The binder covered a surface of cytidine deaminase formed by the alanine-rich N-terminal helix, the loop that follows it, the edge of a neighbouring strand and a second loop from later in the chain. This patch offered small hydrophobic side chains and exposed backbone, bordered by charged residues.

Target sequence: MNGFEQLLAAARAAVAPRQLSETAACGTVGAAIETAGGDVFVGICVDTASSMGFCAEHSAAAAMLTAGQSEIMRIVAVDRHGAVLPPCGRCREFIIQLNAANADTLVMLDSDRSIPLRELLPFR

Starting nanobody sequence: QVQLVETGGGLVQAGGSLRLSCATSGFEFEREALGWYRQAPGKERELVASINIFGIAYYADSVKGRFTISRDNAKNTISLEMNSLKPDDTAVYYCNIIAYSRRGYDNWGQGTQVTVSS

In silico complex, binder last:
């Protein structure tokens, strides 16, 4: 209840499944990022033929970067039914590369649990 | 100056129905997702239902199938139709924009009391 309620509401409100063309769709996953400065950015996934789309987390992060921020406090993604989805491996790696402090980003795994992003990355 | 005014609360027996309304002003209504929240005594405020600009609704598990959120862009209002009410639905109900920033976006109104007797 502390820190994720508004973020979940934002991610859920971003979900809007829709066909864009015969080869592209978007909006089956919504994501929200809370920055260290307290701002929230949202994004949706885009799926295309030939795999030129991107995850909702990438979309939210791009909006954050456009606003000049890169340090993430919290992140959550949800499916078309509003259920929490953990980030995939590409999204985990992507987020941590944007700012070294993002090893400490809290990632929501399900409605009751969150952990720091560093705990989702394998040791290499 | 965002304003949100909740109406339609009252006392109802379990199994009954109520319809809440939220009149809004001071922002571009059709460009915002909005939600209904509730706060019972001693509990944190929780999102009950939301509706985005495409008309897609989300419902908390505790109210799914019993509550319906709707929006009317012509009147700049959202509504919450509450059926099969239970004593656990007793709370003050609030509407608000689904805000993207914690700073400068606290627009809570006074809310409307819903009391469900057993």
């Amino acid at each position: 209840m502390n820190g994720f309620e508004q973020l979940l509401a934002a991610a859920r409100a971003a979900v809007a499944p829709r066909q864009l063309s015969e080869t592209a769709a978007c909006g089956t996953v919504g994501a929200a990022i809370e920055t260290a400065g307290g701002d929230v950015f949202v994004g949706i996934c885009v799926d295309t033929a030939s795999s030129m789309g991107f995850c909702a987390e990438h979309s939210a992060a791009a909006a954050m970067l456009t606003a000049g921020q890169s340090e993430i406090m919290r992140i959550v993604a949800v499916d078309r039914h509003g259920a929490v989805l953990p980030p995939c491996g590409r999204c985990r790696e992507f987020i941590i590369q944007l700012n070294a402090a993002n090893a400490d980003t809290l990632v929501m795994l399900d409605s009751d649990r969150s952990i720091p992003l560093r705990e989702l990355l394998p040791f290499r | 100056q965002v304003q949100l005014v909740e109406t339609g609360g009252g006392l109802v027996q379990a199994g009954g129905s109520l319809r809440l309304s939220c009149a809004t002003s001071g922002f571009e209504f059709e460009r915002e997702a909005l939600g209904w929240y509730r706060q019972a005594p001693g509990k944190e405020r929780e999102l009950v239902a939301s509706i985005n600009i495409f008309g897609i609704a989300y419902y908390a598990d505790s109210v799914k199938g019993r509550f319906t959120i709707s929006r009317d862009n012509a009147k700049n209002t959202i509504s919450l139709e509450m059926n099969s009410l239970k004593p656990d639905d007793t709370a003050v109900y609030y509407c608000n924009i689904i805000a993207y920033s914690r700073r400068g976006y606290d627009n809570w109104g006074q809310g409307t009391q819903v009391t469900v007797s057993s």

All structures and binding effects described here were computed, and none was measured experimentally. Nanobody residues were numbered sequentially along the chain. Each variant was made from, and compared with, the best design so far, termed the baseline.

Y58T, in CDR2, made predicted binding much weaker. The tyrosine had hydrogen-bonded to target R12 and lain against both R12 and G82, whereas the variant could not be placed reliably on the target. Threonine kept a hydroxyl group but probably lacked the reach and flat surface needed to meet these residues.

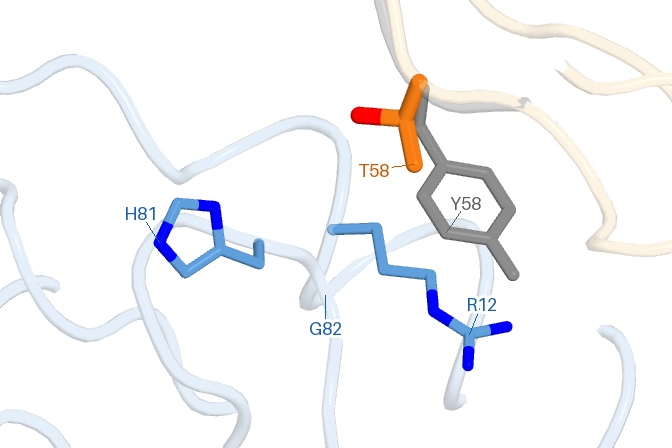
Y58T overlaid on the baseline pose near target R12, H81 and G82, with the old side chain in gray, the new one in orange and target residues in blue. Throughout, dashed lines are the polar contacts of just the one model drawn; the description keeps to bonds found in a majority of the models.

With F54Y/Y58I, predicted affinity fell sharply, and the binding mode became uncertain. Binder F54 had rested against target A16 and R18, and the mutation added a hydroxyl to its ring. The two effects could not be separated, although isoleucine at 58 could supply neither an aromatic face nor the hydrogen bond to target R12.

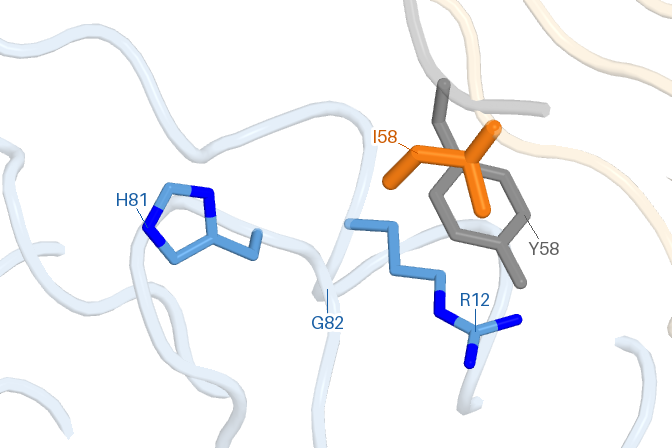
Y58I beside target R12, H81 and G82.

I56Y strengthened predicted binding. Isoleucine at this CDR2 position had touched only target A16, while tyrosine spread across V15, A16 and P17 and hydrogen-bonded to the backbone of R80. The ring appeared well suited to this nonpolar stretch, with its polar tip reaching the second loop. This variant became the baseline.

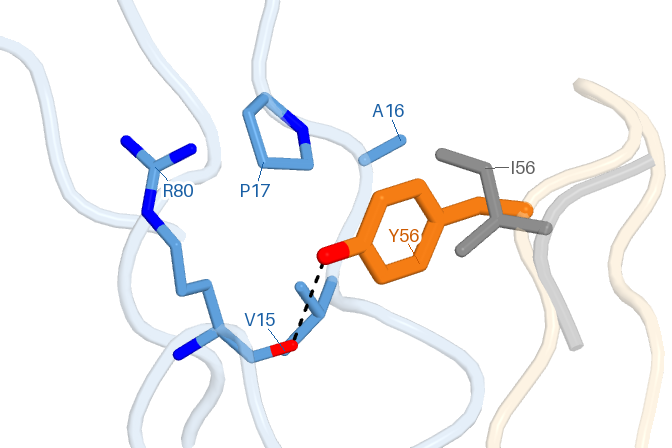
I56Y with target V15, A16, P17 and R80.

Y58D caused a large decrease in predicted affinity and left no dependable model of the complex. An aspartate might in principle have paired with target R12, but the short carboxylate side chain apparently could not replace the tyrosine's combined packing and hydrogen bonding.

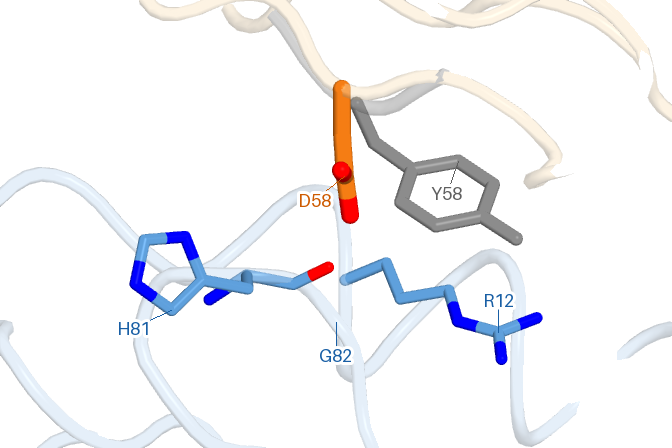
Y58D overlaid on the baseline pose near target R12, H81 and G82.

Predicted binding was far weaker after Y56G, and the nanobody's placement was unresolved. Glycine removed the side chain that had covered target V15, A16 and P17 and bonded to R80, and may also have loosened CDR2. Among these three residues, the predictions thus ranked tyrosine above isoleucine, with glycine far behind.

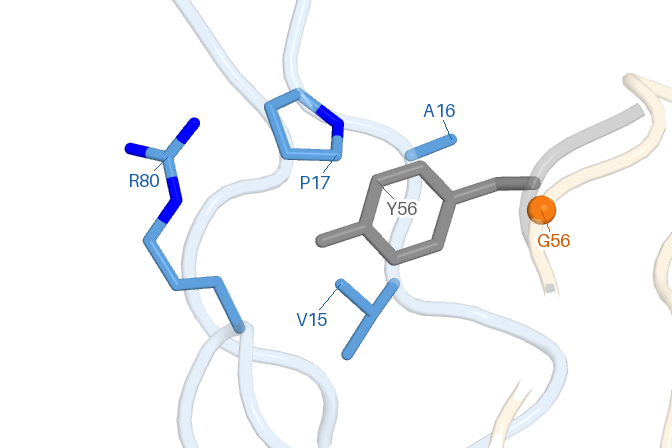
Y56G with target V15, A16, P17 and R80.

The pair Y56F/Y58G also lowered predicted affinity greatly, with no well-defined binding mode. Phenylalanine kept the ring at 56 but could not bond to the backbone of target R80, and glycine removed the side chain that had met R12 and G82. Since other replacements of binder Y58 had been so costly alone, this result said little about the hydroxyl of Y56.

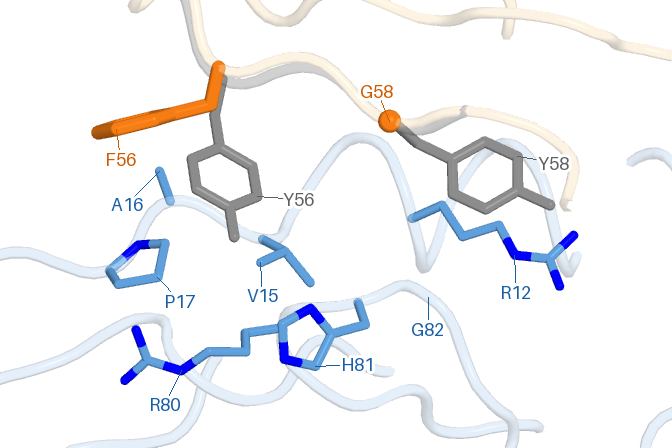
Y56F/Y58G overlaid on the baseline pose near target R12, V15 to P17 and R80 to G82.

For N52Y, in CDR2, predicted binding was much weaker. The asparagine had touched target A13 and hydrogen-bonded to the backbone of A13 and V15, where the helix gave way to the loop. The variant had no reliable placement, suggesting that a bulky ring could neither fit there nor reproduce the compact amide's bonds.

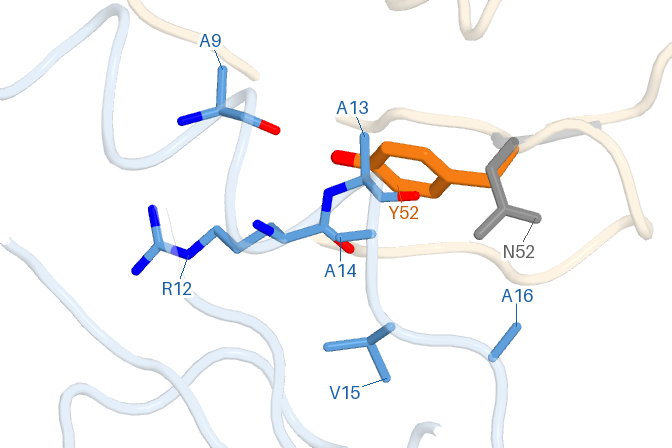
N52Y overlaid on the baseline pose near target A9 and R12 to A16.

F54I/R102D decreased predicted affinity. Isoleucine at 54 kept the contact with target A16 but lost R18. In CDR3, binder R102 had formed a salt bridge with target E34 in the starting model, but in this baseline it lay against G38 and bonded to the backbone of G37. Aspartate only grazed target Q6, and its charge may have been unwelcome near E34 and D39. Either mutation could have contributed.

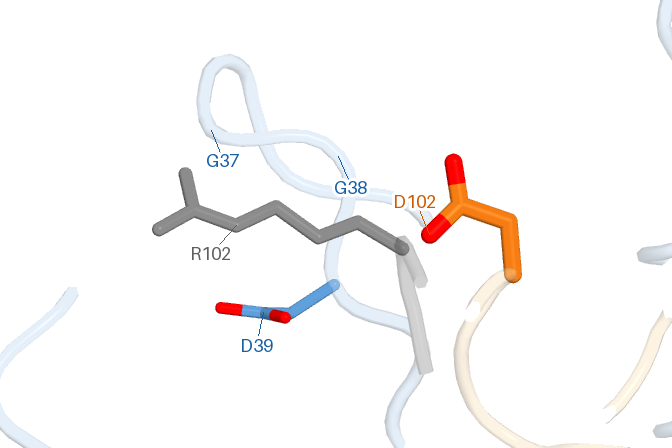
R102D with target G37, G38 and D39.

Predicted affinity increased with G55D/G104Y. Position 55 in CDR2 had no persistent target contact before or after. In CDR3, G104 had likewise made none, but Y104 nestled against target Q6, L7, E34 and V40 and hydrogen-bonded to E34, linking the helix to the strands.

The nanobody also shifted on the target. Binder Y100 lost its contacts with A10 and V42, while I98 gained A10, and R102 came to lie against F41 and form a backbone-to-backbone hydrogen bond with V40. The new tyrosine was the more plausible source of the gain, but neither mutation was tested alone. Both were carried into the new baseline.

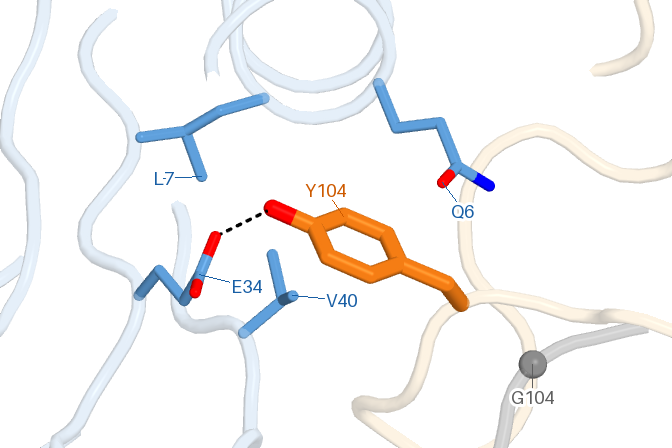
G104Y with target Q6, L7, E34 and V40.

I98K/Y104T weakened predicted binding severely, and the complex could no longer be modelled with confidence. Binder I98 had covered target A9, A10 and A13, a nonpolar helix face that offered no partner for a lysine charge. Threonine at 104 was probably too short to span target Q6, L7, E34 and V40. Their individual costs remained unknown.

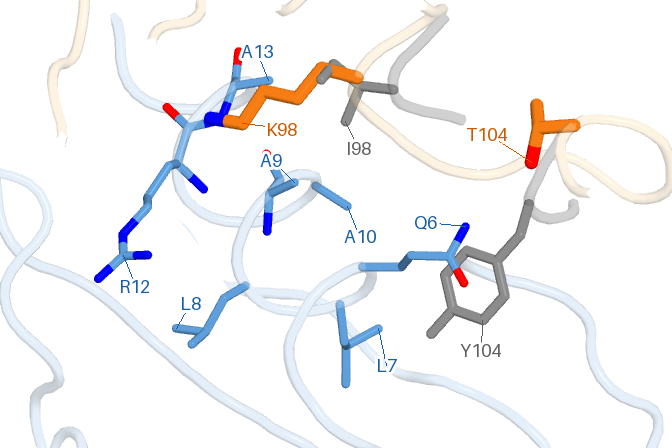
I98K/Y104T overlaid on the baseline pose near target Q6 to A10, R12 and A13.

A steep drop in predicted affinity followed N52W, again without a settled binding mode. Like tyrosine, tryptophan was probably too large to occupy the place from which asparagine had bonded to the backbone of target A13 and V15.

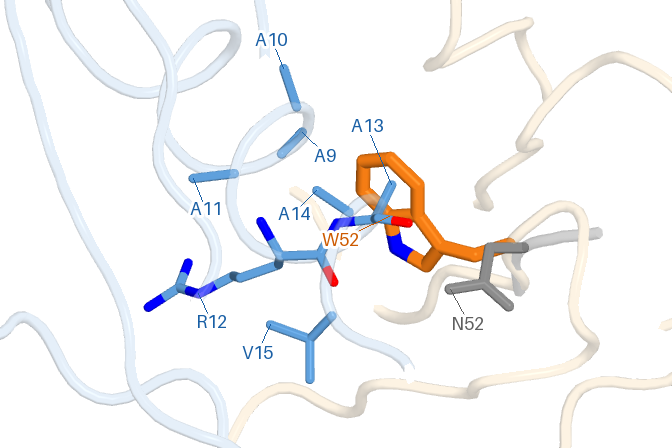
N52W overlaid on the baseline pose near target A9 to V15.

F54D/R103H gave much weaker predicted binding. Aspartate at 54 only brushed target A16 and lost R18, despite their opposite charges. Binder R103 had lain against target G38 and formed a salt bridge with D39, whereas the shorter, largely neutral histidine merely skimmed V40. Elsewhere, binder Y58 gained contact with H81 and Y56 lost A16. The loss probably reflected weakened contacts in both CDR2 and CDR3.

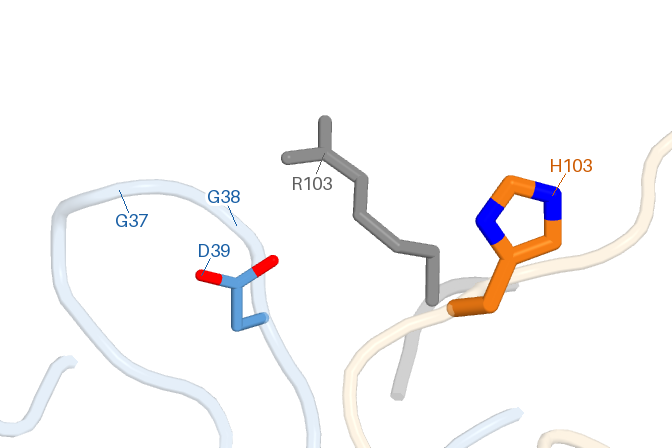
R103H with target G37, G38 and D39.

Predicted affinity decreased with F54H/Y105F. Histidine still met target A16 and R18, and position 105 in CDR3 made only marginal contact with Q6 in either form. The contacts did not explain the result, though the more polar ring at 54 may have suited its site less well.

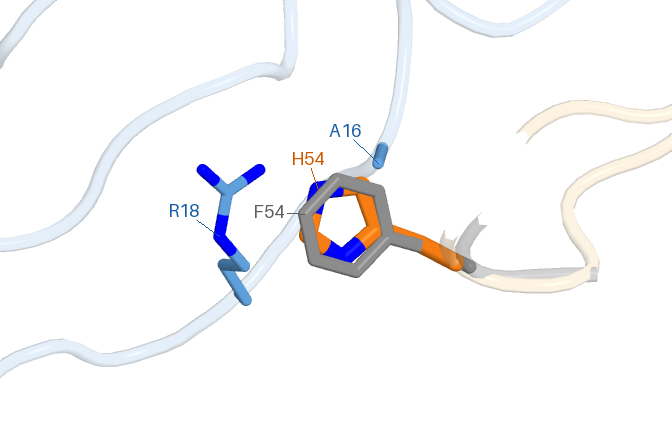
F54H with target A16 and R18.

The conservative mutation I98V weakened predicted binding. Valine touched the same target residues, A9, A10 and A13, so no lost partner accounted for the change. Being one carbon smaller, it may have filled the space above these alanines less completely.

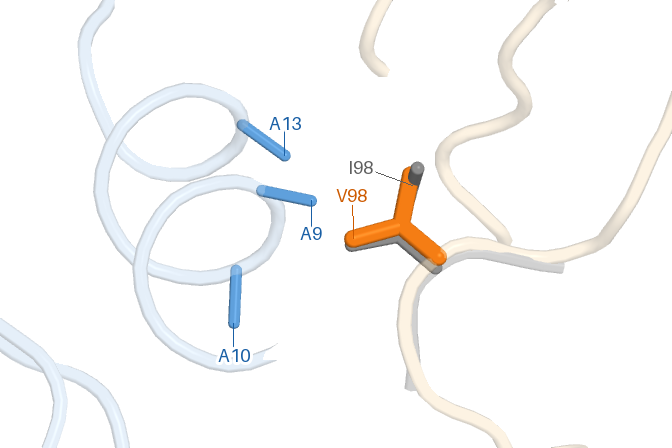
I98V with target A9, A10 and A13.

With N52V/R103S, predicted binding was far weaker and the nanobody's position was uncertain. Valine was close to asparagine in size, but its side chain could not hydrogen-bond to target A13 and V15. Serine at 103 could not form the salt bridge with target D39. Because both changed together, the variant did not establish whether a small nonpolar residue was tolerable at 52.

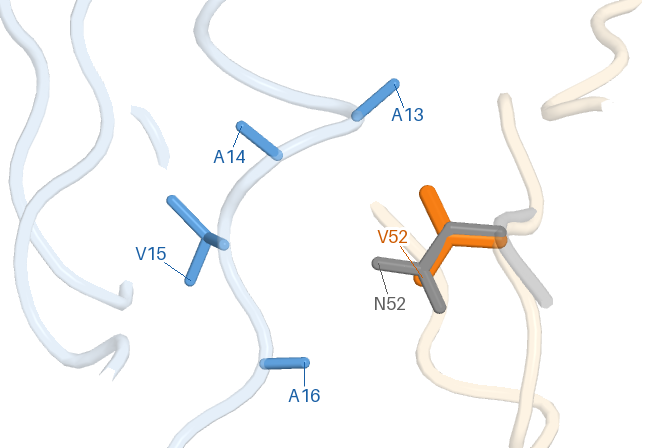
N52V overlaid on the baseline pose near target A13 to A16.

R102Y lowered predicted affinity. Tyrosine preserved both the backbone hydrogen bond with target V40 and the packing against F41, leaving the decrease unexplained by contacts. The arginine's flexibility, or its positive charge near an acidic part of the target, may have mattered.

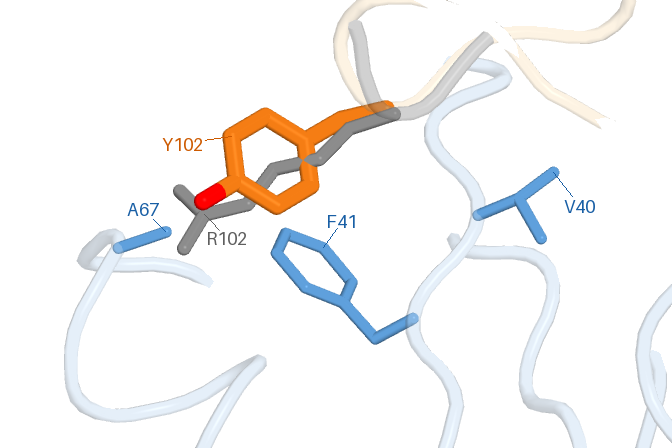
R102Y with target V40, F41 and A67.

The best design overall carried G55D/I56Y/G104Y. Its predicted binding was much stronger than that of the starting nanobody, and its interface was modelled with confidence. Alongside the CDR contacts, framework residue E44 touched target M1, and L47 lay against A9 and bonded through its backbone to E5.

Final nanobody sequence: QVQLVETGGGLVQAGGSLRLSCATSGFEFEREALGWYRQAPGKERELVASINIFDYAYYADSVKGRFTISRDNAKNTISLEMNSLKPDDTAVYYCNIIAYSRRYYDNWGQGTQVTVSS

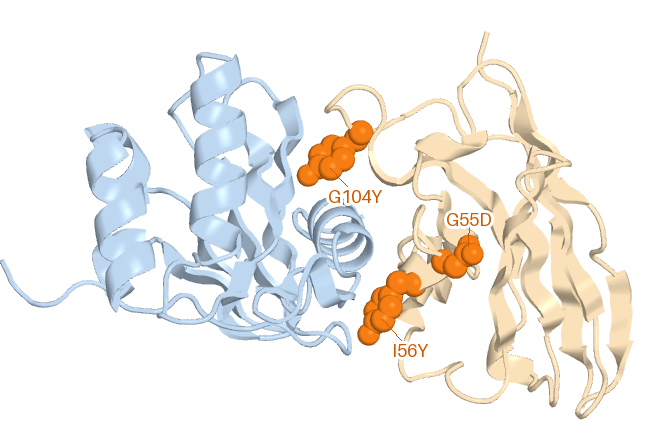
The whole final complex, with the target in pale blue, the binder in pale orange and side chains differing from the start as orange spheres.

For this target, the predictions favored a CDR2 with a compact hydrogen-bonding amide at 52 for the backbone of A13 and V15, phenylalanine at 54 over A16 and R18, tyrosine at 56 across V15 to P17, and tyrosine at 58 against R12 and G82. In CDR3, they favored isoleucine at 98 on the helix alanines and arginine at 102 along V40 and F41. Arginine at 103 beside D39 and tyrosine at 104 between helix and strands were also supported, though only by paired mutations, as was phenylalanine at 54. The predictions argued against bulky rings at 52, glycine at 56, smaller side chains at 58 or 98 and tyrosine at 102. Less certainly, they disfavored introducing charge at 54 or 98 and removing the positive charge at 103.